# Fitting a nanobody to a ribonuclease P protein

The target is the protein component of Dictyoglomus ribonuclease P, the enzyme that trims the 5′ leader from precursor tRNA.

Target sequence: MGLYFFPKEERLKKQEDFLRILREGKPYSLSKNFVVYIRKGAEKRRIGISVNKKVGKAVVRNKIKRLIREVYRLHRPYLKEDIEMLVIVKPGENIKNLDFHKVKEMLIKIWEKAGILKK

The site centres on a hydrophobic surface where the target's helical Phe18, Leu19 and Leu22 meet strand residues Val35, Tyr37, Leu86 and Ile88. Around it lie a strand and loop running from Pro27 to Asn33, and a basic rim formed by Lys53, Lys54 and Lys90.

Starting nanobody sequence: EVQLVESGGGLVQPGGSLTLSCAASGFISLIPVMAWYRQAPGKKRELVAGIIGDSMPVYMDSVKGRFTISRDNAKNSVYLQMNSLRAEDTAVYYCAANDNYEGSPFLYWGQGTLVTVSS

The predicted pose of the binder on its target:
């Protein structure tokens, strides 16, 4: 059991929210395996995670989701409150070798580039 | 060179059905997001349906339950099954796809296929 669930209010839930992030968000990537859509000016902060089935079996996909969630949970205090993000994980080499530090390093660099970290 | 080519448009009576197809070429890797937009005369282009990865379809409210988006990842193709068509569905339908290209709010667009719903 994970120590935290995402706060219910910070999960992308409504179909219109996914539509809005696709229409208005900007994509960011530092690797072939990840694309992060980030939309600024949202009424509240939200995150969604999509892992392509071709990444691997359910165990592998769930591990990657948990890594991304853990990095997000631990860095929420340092993220701006008015952003929505959608993390899309694509298949590729070395996806199985991801760990917490690799995911953290990648996400922080993307968040810095997008300008969504607090001072 | 990236290209998107739509097909399947035509004239149909209210209550009828059409299947739109979009073939994508020139993309280096799996396309993270594919979508259908439409534009009726005198109106702005609107997002009709999108598919994130291969597992998360989203629809605008007015087509929900009537339209189905799907994709064939092996061909980088996306389809829109349109059932129970109404006069207000008359529009040019455009296929759109996002690339991994960072820093650009960049969608690739097809040239469009006309759907006319008329008695």
């Amino acid at each position: 059991m994970g120590l935290y669930f995402f706060p219910k209010e910070e999960r992308l839930k409504k179909q219109e929210d996914f539509l809005r992030i696709l229409r208005e968000g900007k994509p960011y990537s530092l690797s072939k395996n990840f694309v992060v859509y980030i939309r600024k000016g949202a009424e509240k902060r939200r995150i969604g995670i999509s892992v392509n089935k071709k990444v691997g079996k359910a165990v592998v996909r769930n591990k990657i989701k948990r890594l991304i969630r853990e990095v997000y949970r631990l860095h929420r205090p340092y993220l701006k409150e008015d952003i929505e993000m959608l993390v899309i994980v694509k298949p590729g080499e070395n996806i199985k070798n991801l760990d917490f530090h690799k995911v953290k390093e990648m996400l922080i660099k993307i968040w810095e580039k997008a300008g969504i970290l607090k001072k | 060179e990236v290209q998107l080519v739509e097909s399947g448009g035509g004239l149909v009576q209210p209550g009828g059905s059409l299947t739109l197809s979009c073939a994508a070429s020139g993309f280096i890797s799996l396309i993270p997001v594919m979508a259908w937009y439409r534009q009726a005369p005198g109106k702005k282009r609107e997002l009709v349906a999108g598919i994130i990865g291969d597992s998360m379809p989203v629809y605008m409210d007015s087509v929900k339950g009537r339209f189905t988006i799907s994709r064939d990842n092996a061909k980088n193709s996306v389809y829109l099954q349109m059932n129970s068509l109404r006069a207000e569905d008359t529009a040019v339908y455009y296929c759109a796809a996002n690339d991994n290209y960072e820093g650009s709010p960049f969608l690739y667009w097809g040239q469009g296929t006309l759907v006319t719903v008329s008695s």

Numbering is sequential along each chain and follows no antibody scheme. All structures and binding effects here are computed, not measured.

At the start, the binder's CDR2 covers the hydrophobic surface, CDR1 reaches from there to target Lys90, and CDR3 hydrogen-bonds to target Tyr37 and Lys90. Each candidate is built on the best design so far, the template, and compared with it.

## The loops around the site

The first candidate carries Pro105Leu in CDR3, and its predicted binding is worse than the template's. Binder Pro105 only grazes target Pro27, and the leucine variant cannot be placed reliably, so the contacts offer little explanation. Proline stays.

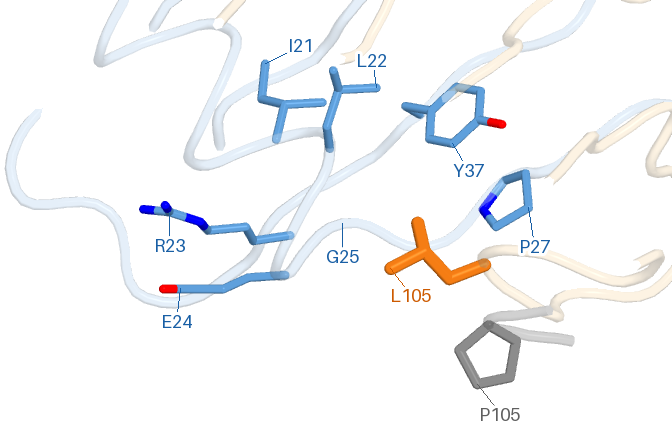
Pro105Leu, with the old side chain in gray, the new one in orange, and target residues including Leu22, Arg23, Pro27 and Tyr37 in blue. In every panel, a dashed line is a polar contact in that particular model; the text goes by what most predictions agree on, which may be fewer bonds.

If the binder takes on Ser29Pro in CDR1, its engagement with the target will likely be severely impaired. The serine hydrogen-bonds to target Lys90, while the variant finds no convincing position. Proline removes the hydroxyl and constrains the backbone, and either could disturb that bond.

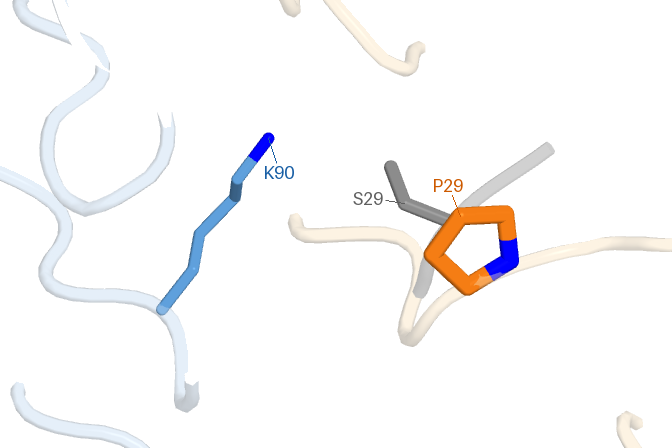
Ser29Pro in the binder, beside target Lys90.

With Ser29Gly and the CDR3 mutation Asn100Asp, computed affinity declines sharply relative to the template. Both original residues hydrogen-bond to target Lys90, and the asparagine also rests on target Val35. An aspartate near a lysine sounds attractive, but no dependable complex emerges, and the blame cannot be divided between the mutations.

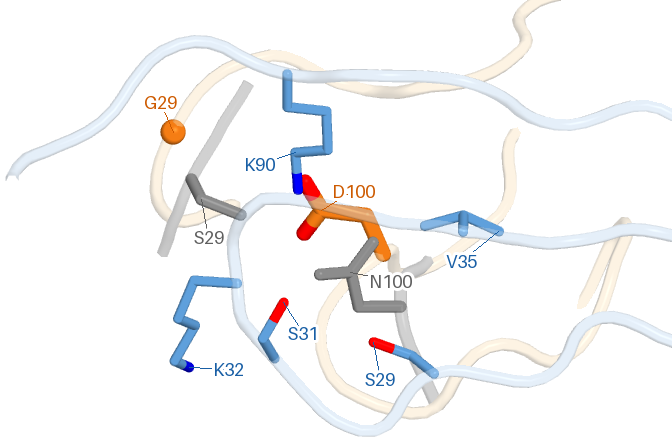
Ser29Gly and Asn100Asp, laid onto the template's pose, with target Ser29, Ser31, Lys32, Val35 and Lys90.

Versus the template, the candidate with Tyr59Arg in CDR2 and Gly103Asn in CDR3 is probably much the weaker binder. Binder Tyr59 holds target Gln15 through its backbone, binder Gly103 has no regular partner, and the variant's placement is uncertain. The cost may lie in loop shape, but the contacts do not settle it.

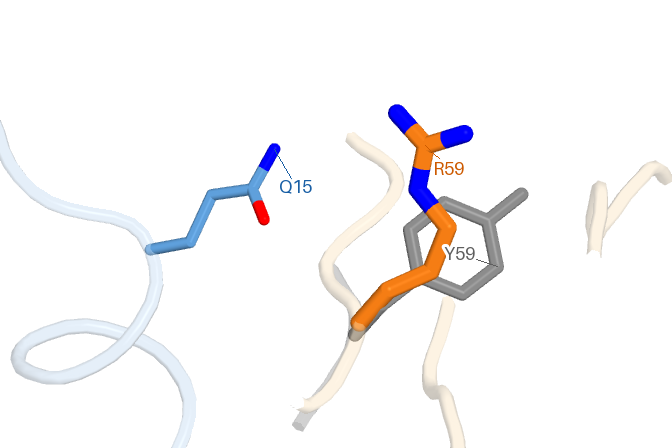
Tyr59Arg beside target Gln15.

Ile52Met in CDR2, together with Glu102Val in CDR3, makes predicted binding far weaker. Binder Ile52 nestles among target Phe18, Leu22, Leu86 and Ile88, whereas binder Glu102 has no lasting contact. A longer, more flexible methionine may fit that hollow poorly, though there is no trustworthy model of the variant and the valine could contribute. The starting design remains the template.

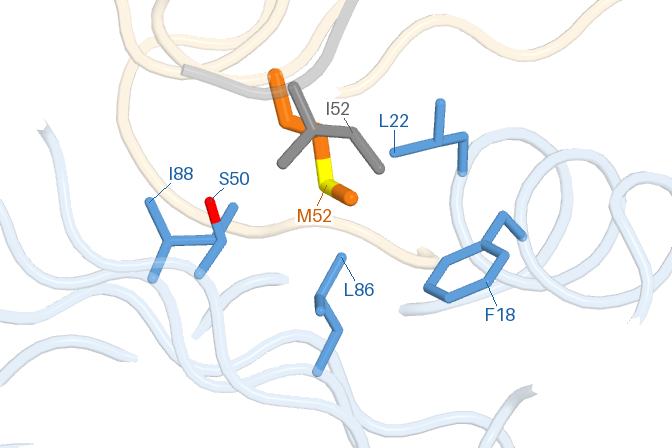
Ile52Met, laid onto the template's pose, among target Phe18, Leu22, Leu86 and Ile88.

## The base of CDR3 and the target's strands

After Leu107Gln in CDR3, the expected affinity is much higher. Neither side chain makes steady contact with the target, so the effect looks indirect, perhaps a change in how the loop sits. Binder Glu102 now lies against target Tyr28 and hydrogen-bonds to the backbone of target Ser29. The binder's framework Leu47 reaches target Leu22, while its Pro32 leaves target Val35. This candidate becomes the template.

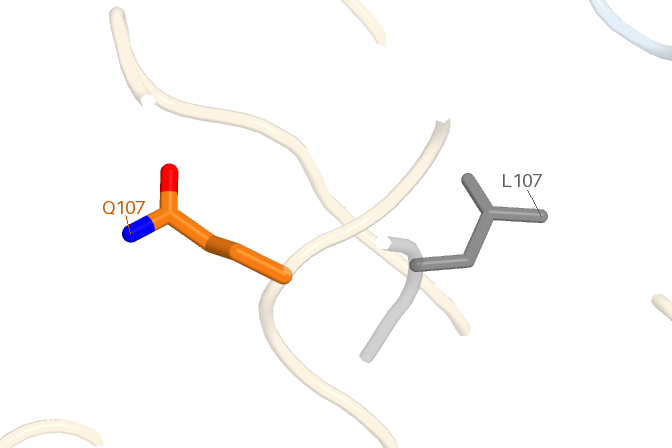
Leu107Gln, with no target residue near enough to be drawn.

Predicted binding after Asn98Leu in CDR3 is far worse than that of the new template. The asparagine hydrogen-bonds to target Tyr37, which a leucine side chain cannot do, and the variant has no well-defined bound position. In this loop, apparently, nothing makes up for the lost bond.

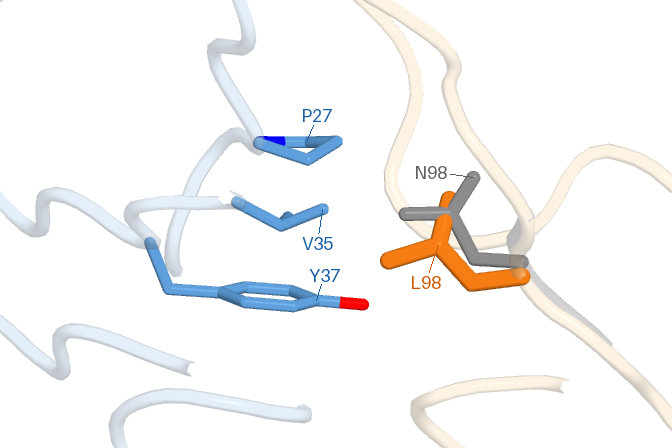
Asn98Leu near target Pro27, Val35 and Tyr37.

If the binder takes on Pro32Val in CDR1, its engagement will likely be impaired. The proline leans on target Lys90; valine keeps that contact and adds target Val35 and Ile88, but binder Leu47 loses target Leu22. Proline's hold on the loop conformation may be worth more than the extra local packing.

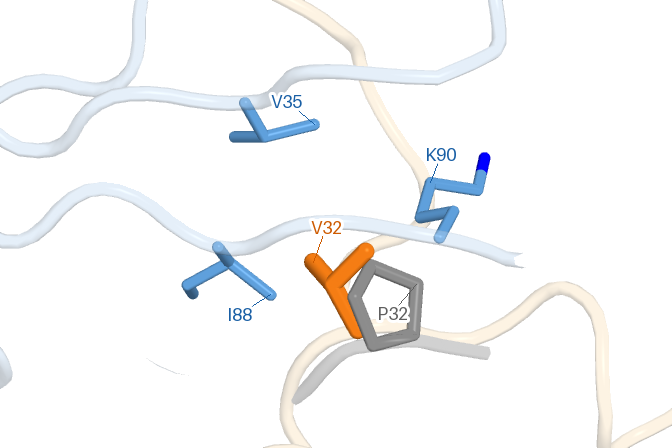
Pro32Val with target Val35, Ile88 and Lys90.

In silico, the affinity of the candidate combining Asn98Leu and Ser104Arg in CDR3 declines relative to the template. Leucine merely brushes target Tyr37, where asparagine has a hydrogen bond, and arginine trades the serine's glancing contact with target Pro27 for one with target Ser29. Binder Pro105 settles on target Pro27, but binder Val33 loses target Tyr37, and binder Glu102 releases target Tyr28 and Ser29. The new contacts seem too thin to cover those losses.

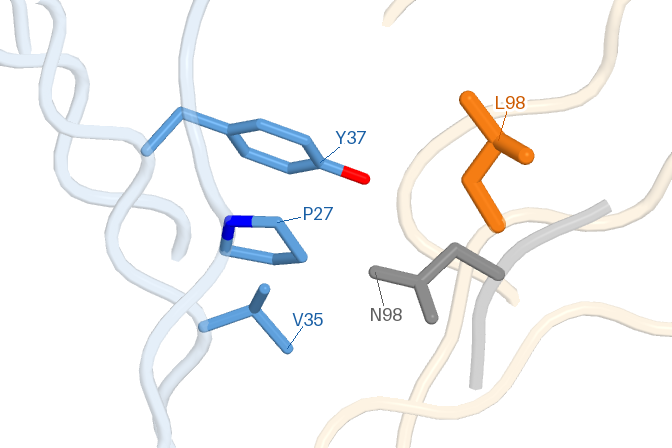
Asn98Leu in the candidate also carrying Ser104Arg, with target Pro27, Val35 and Tyr37.

Pro105Leu, now made alone on the Gln107 template, probably gives a much weaker binder. In this template the proline's backbone hydrogen-bonds to target Tyr37. Leucine instead lies against target Leu22, Arg23 and Tyr37, and binder Leu47 comes off target Leu19 and Leu22. Binder Pro32 and Asn98 gain packing with target Ile88 and Tyr37, respectively, but the lost bond and framework contacts may matter more.

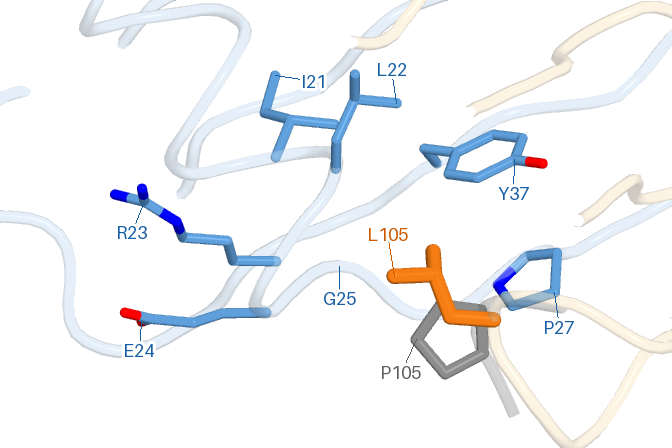
Pro105Leu on the Gln107 template, near target Leu22, Arg23, Pro27 and Tyr37.

Combining Asn98Leu with Pro105Leu makes predicted binding stronger. Both positions give up their hydrogen bonds to target Tyr37. Binder Leu98 now sits against target Pro27 and Tyr37, and binder Leu105 stretches across target Pro27, Tyr28, Ser29 and Val35. Binder Asn100 exchanges a hydrogen bond to target Lys90 for bonds to target Ser29 and the backbone of target Phe34. Binder Pro32 regains target Val35, while binder Glu102 lets go of target Tyr28 and Ser29.

Each mutation alone is a large predicted loss on this same template, so the gain belongs to the pair. My reading is that together the leucines let CDR3 reseat as a hydrophobic patch on the strands. Both are carried forward.

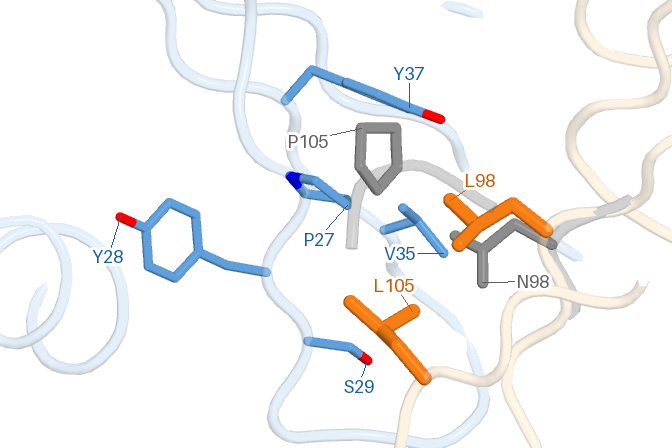
Asn98Leu and Pro105Leu, with the old binder laid onto the new pose, beside target Pro27, Tyr28, Ser29, Val35 and Tyr37.

## The hydrophobic centre and its edges

After Met56Leu in CDR2 and Leu105Ala in CDR3, the modelled affinity is much lower. Leucine at 56 still touches target Phe18, as methionine does, but alanine keeps none of the strand contacts at 105. Binder Asn100 also loses hydrogen bonds to target Lys32, Phe34 and Lys90. That points toward the alanine, though the candidate does not isolate it.

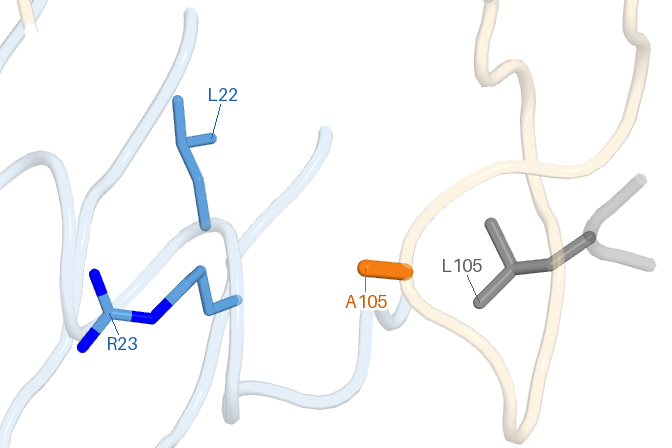
Leu105Ala, with the old binder laid onto the new pose, near target Leu22 and Arg23.

Binding after Asp54Glu and Val58Tyr, both in CDR2, is predicted to be far worse than the template's. Binder Asp54 rests against target Lys53 and hydrogen-bonds to its backbone, while binder Val58 fits against target Gln15, Phe18 and Leu19. The variant cannot be positioned with any certainty. Both replacements are larger, so crowding at the helix or a misplaced carboxylate is plausible.

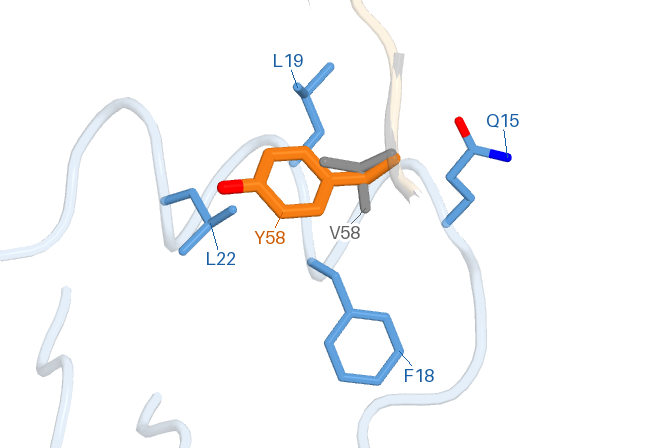
Val58Tyr, laid onto the template's pose, with target Gln15, Phe18, Leu19 and Leu22.

If the binder takes on Val33Leu in CDR1 and Leu105Gly in CDR3, its engagement will likely be badly impaired. Binder Val33 touches target Leu22 and Tyr37, and glycine strips away the side chain that spans target Pro27 to Ser29. No reliable complex results, and either change could be responsible.

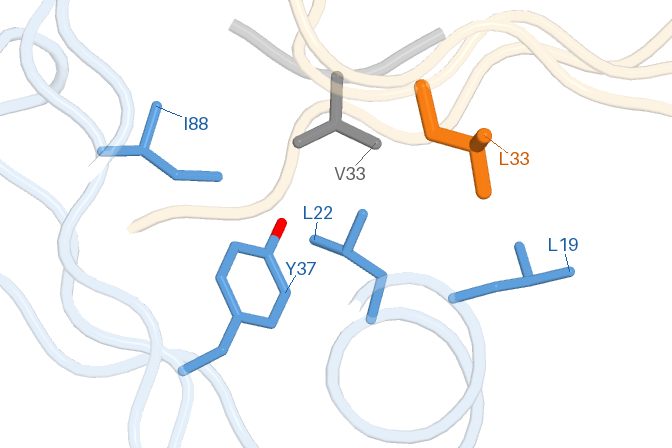
Val33Leu among target Leu19, Leu22, Tyr37 and Ile88.

## CDR1 and the basic rim

With Ile28Thr and Leu30Asp in CDR1, computed affinity improves over the template. Position 28 has no steady target contact before or after. Binder Leu30 touches target Asn52, whereas aspartate forms a salt bridge with target Lys54, lies against target Pro91 and uses its backbone to hydrogen-bond to target Lys90. Binder Asn100 loses its bond to the backbone of target Lys32. Charge pairing at the rim is the natural explanation, although the threonine may contribute. Both mutations enter the template.

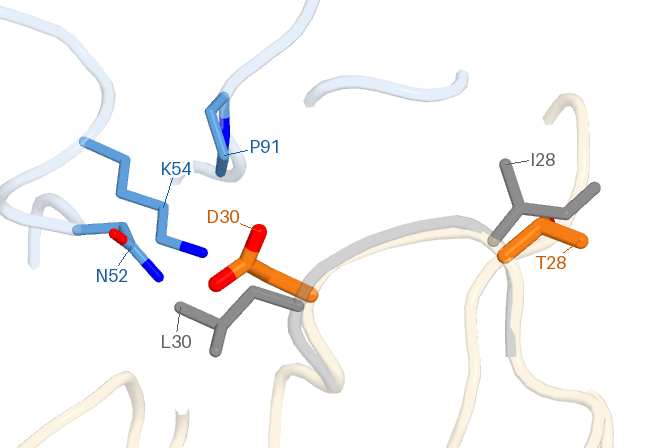
Ile28Thr and Leu30Asp with target Asn52, Lys54 and Pro91.

Versus this template, the candidate with Val33Leu alone is probably by far the weaker binder. Valine sits against target Leu22 and Tyr37, and the leucine variant again lacks a credible placement. With the mutation isolated, it seems that this spot suits a short, branched side chain and has little room for an extra carbon.

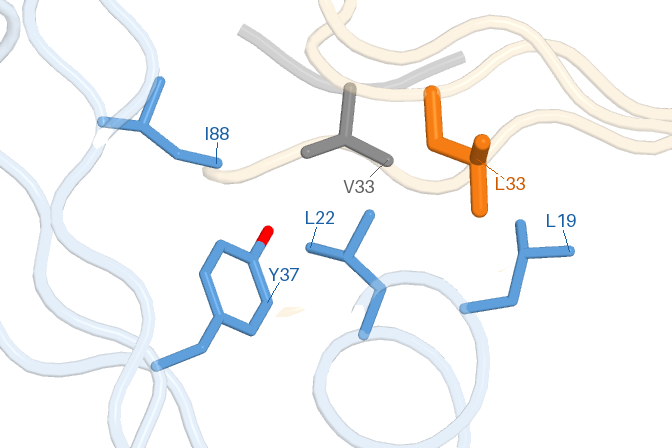
Val33Leu as a single mutation, with target Leu19, Leu22, Tyr37 and Ile88.

Pro32Val, paired with Ser55Asp in CDR2, makes predicted binding weaker. Valine adds target Ile88 to the proline's contacts with target Val35 and Lys90, and aspartate turns a faint touch on target Lys53 into a salt bridge. However, binder Ser29 loses its bond to target Lys90, and binder Asp30 loses its salt bridge to target Lys54 and its contact with target Pro91. A disturbed CDR1 would fit the earlier result for Pro32Val; the effect of Ser55Asp alone remains unknown.

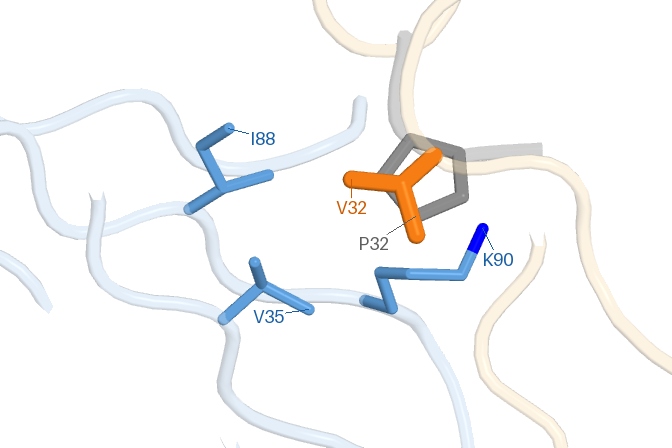
Pro32Val in the candidate also carrying Ser55Asp, with target Val35, Ile88 and Lys90.

## Contacts with target Gln15 and Tyr37

After Tyr59Ile in CDR2 and Leu98Gly in CDR3, the expected affinity is much lower. Isoleucine preserves the backbone hydrogen bond to target Gln15, but glycine abandons target Pro27 and Tyr37. Binder Val33 loses target Leu22, and binder Asn100 trades its hold on target Ser29 and Lys32 for a bond to target Lys90. Binder Leu105 reaches target Leu22 and binder Glu102 forms a salt bridge with target Lys113, evidently without compensating. The missing leucine is the likelier cause, though it is not tested separately, and the template is unchanged.

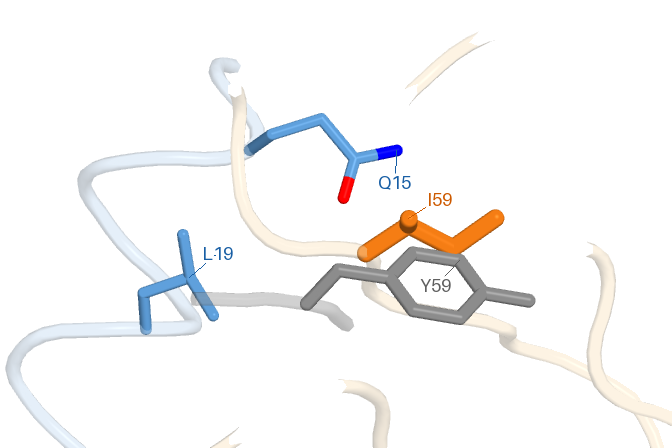
Tyr59Ile beside target Gln15 and Leu19.

## The whole interface

The best design carries Ile28Thr, Leu30Asp, Asn98Leu, Pro105Leu and Leu107Gln. It is predicted to bind far better than the starting nanobody, and its interface is modelled with confidence.

Final sequence: EVQLVESGGGLVQPGGSLTLSCAASGFTSDIPVMAWYRQAPGKKRELVAGIIGDSMPVYMDSVKGRFTISRDNAKNSVYLQMNSLRAEDTAVYYCAALDNYEGSLFQYWGQGTLVTVSS

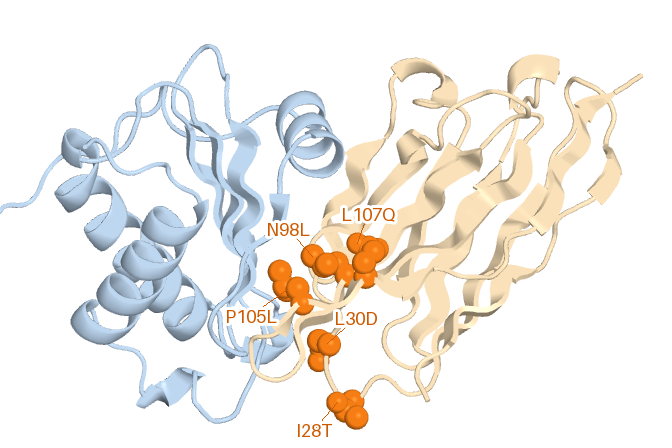
The final complex, with the target in pale blue, the binder in pale orange and the side chains that differ from the start as orange spheres.

At the centre, the predictions favor closely fitted hydrophobic side chains: binder Val33, Ile52 and Val58, supported by Leu47 and Met56, against the target's Phe18, Leu19 and Leu22. Over the target's Pro27, Val35 and Tyr37 they favor leucines at binder positions 98 and 105, introduced together. Binder Asn100 supplies hydrogen bonds beside them, and glutamine is preferred to leucine at 107, away from the target.

At the basic rim, the favored design uses short polar and acidic side chains: binder Ser29 for target Lys90, binder Asp30 for target Lys54, and binder Asp54 for target Lys53. Binder Pro32 probably keeps CDR1 in shape, and across the site the backbone of binder Tyr59 holds target Gln15.

The predictions argue against proline at binder position 29, valine at 32, leucine at 33, and either leucine at 98 or 105 without its partner. On the weaker evidence of paired mutations, they also discourage longer or bulkier side chains at 52, 54 and 58, and very small ones at 98 and 105. A new contact, even a salt bridge, tends to be a poor bargain when it unseats the contacts around it.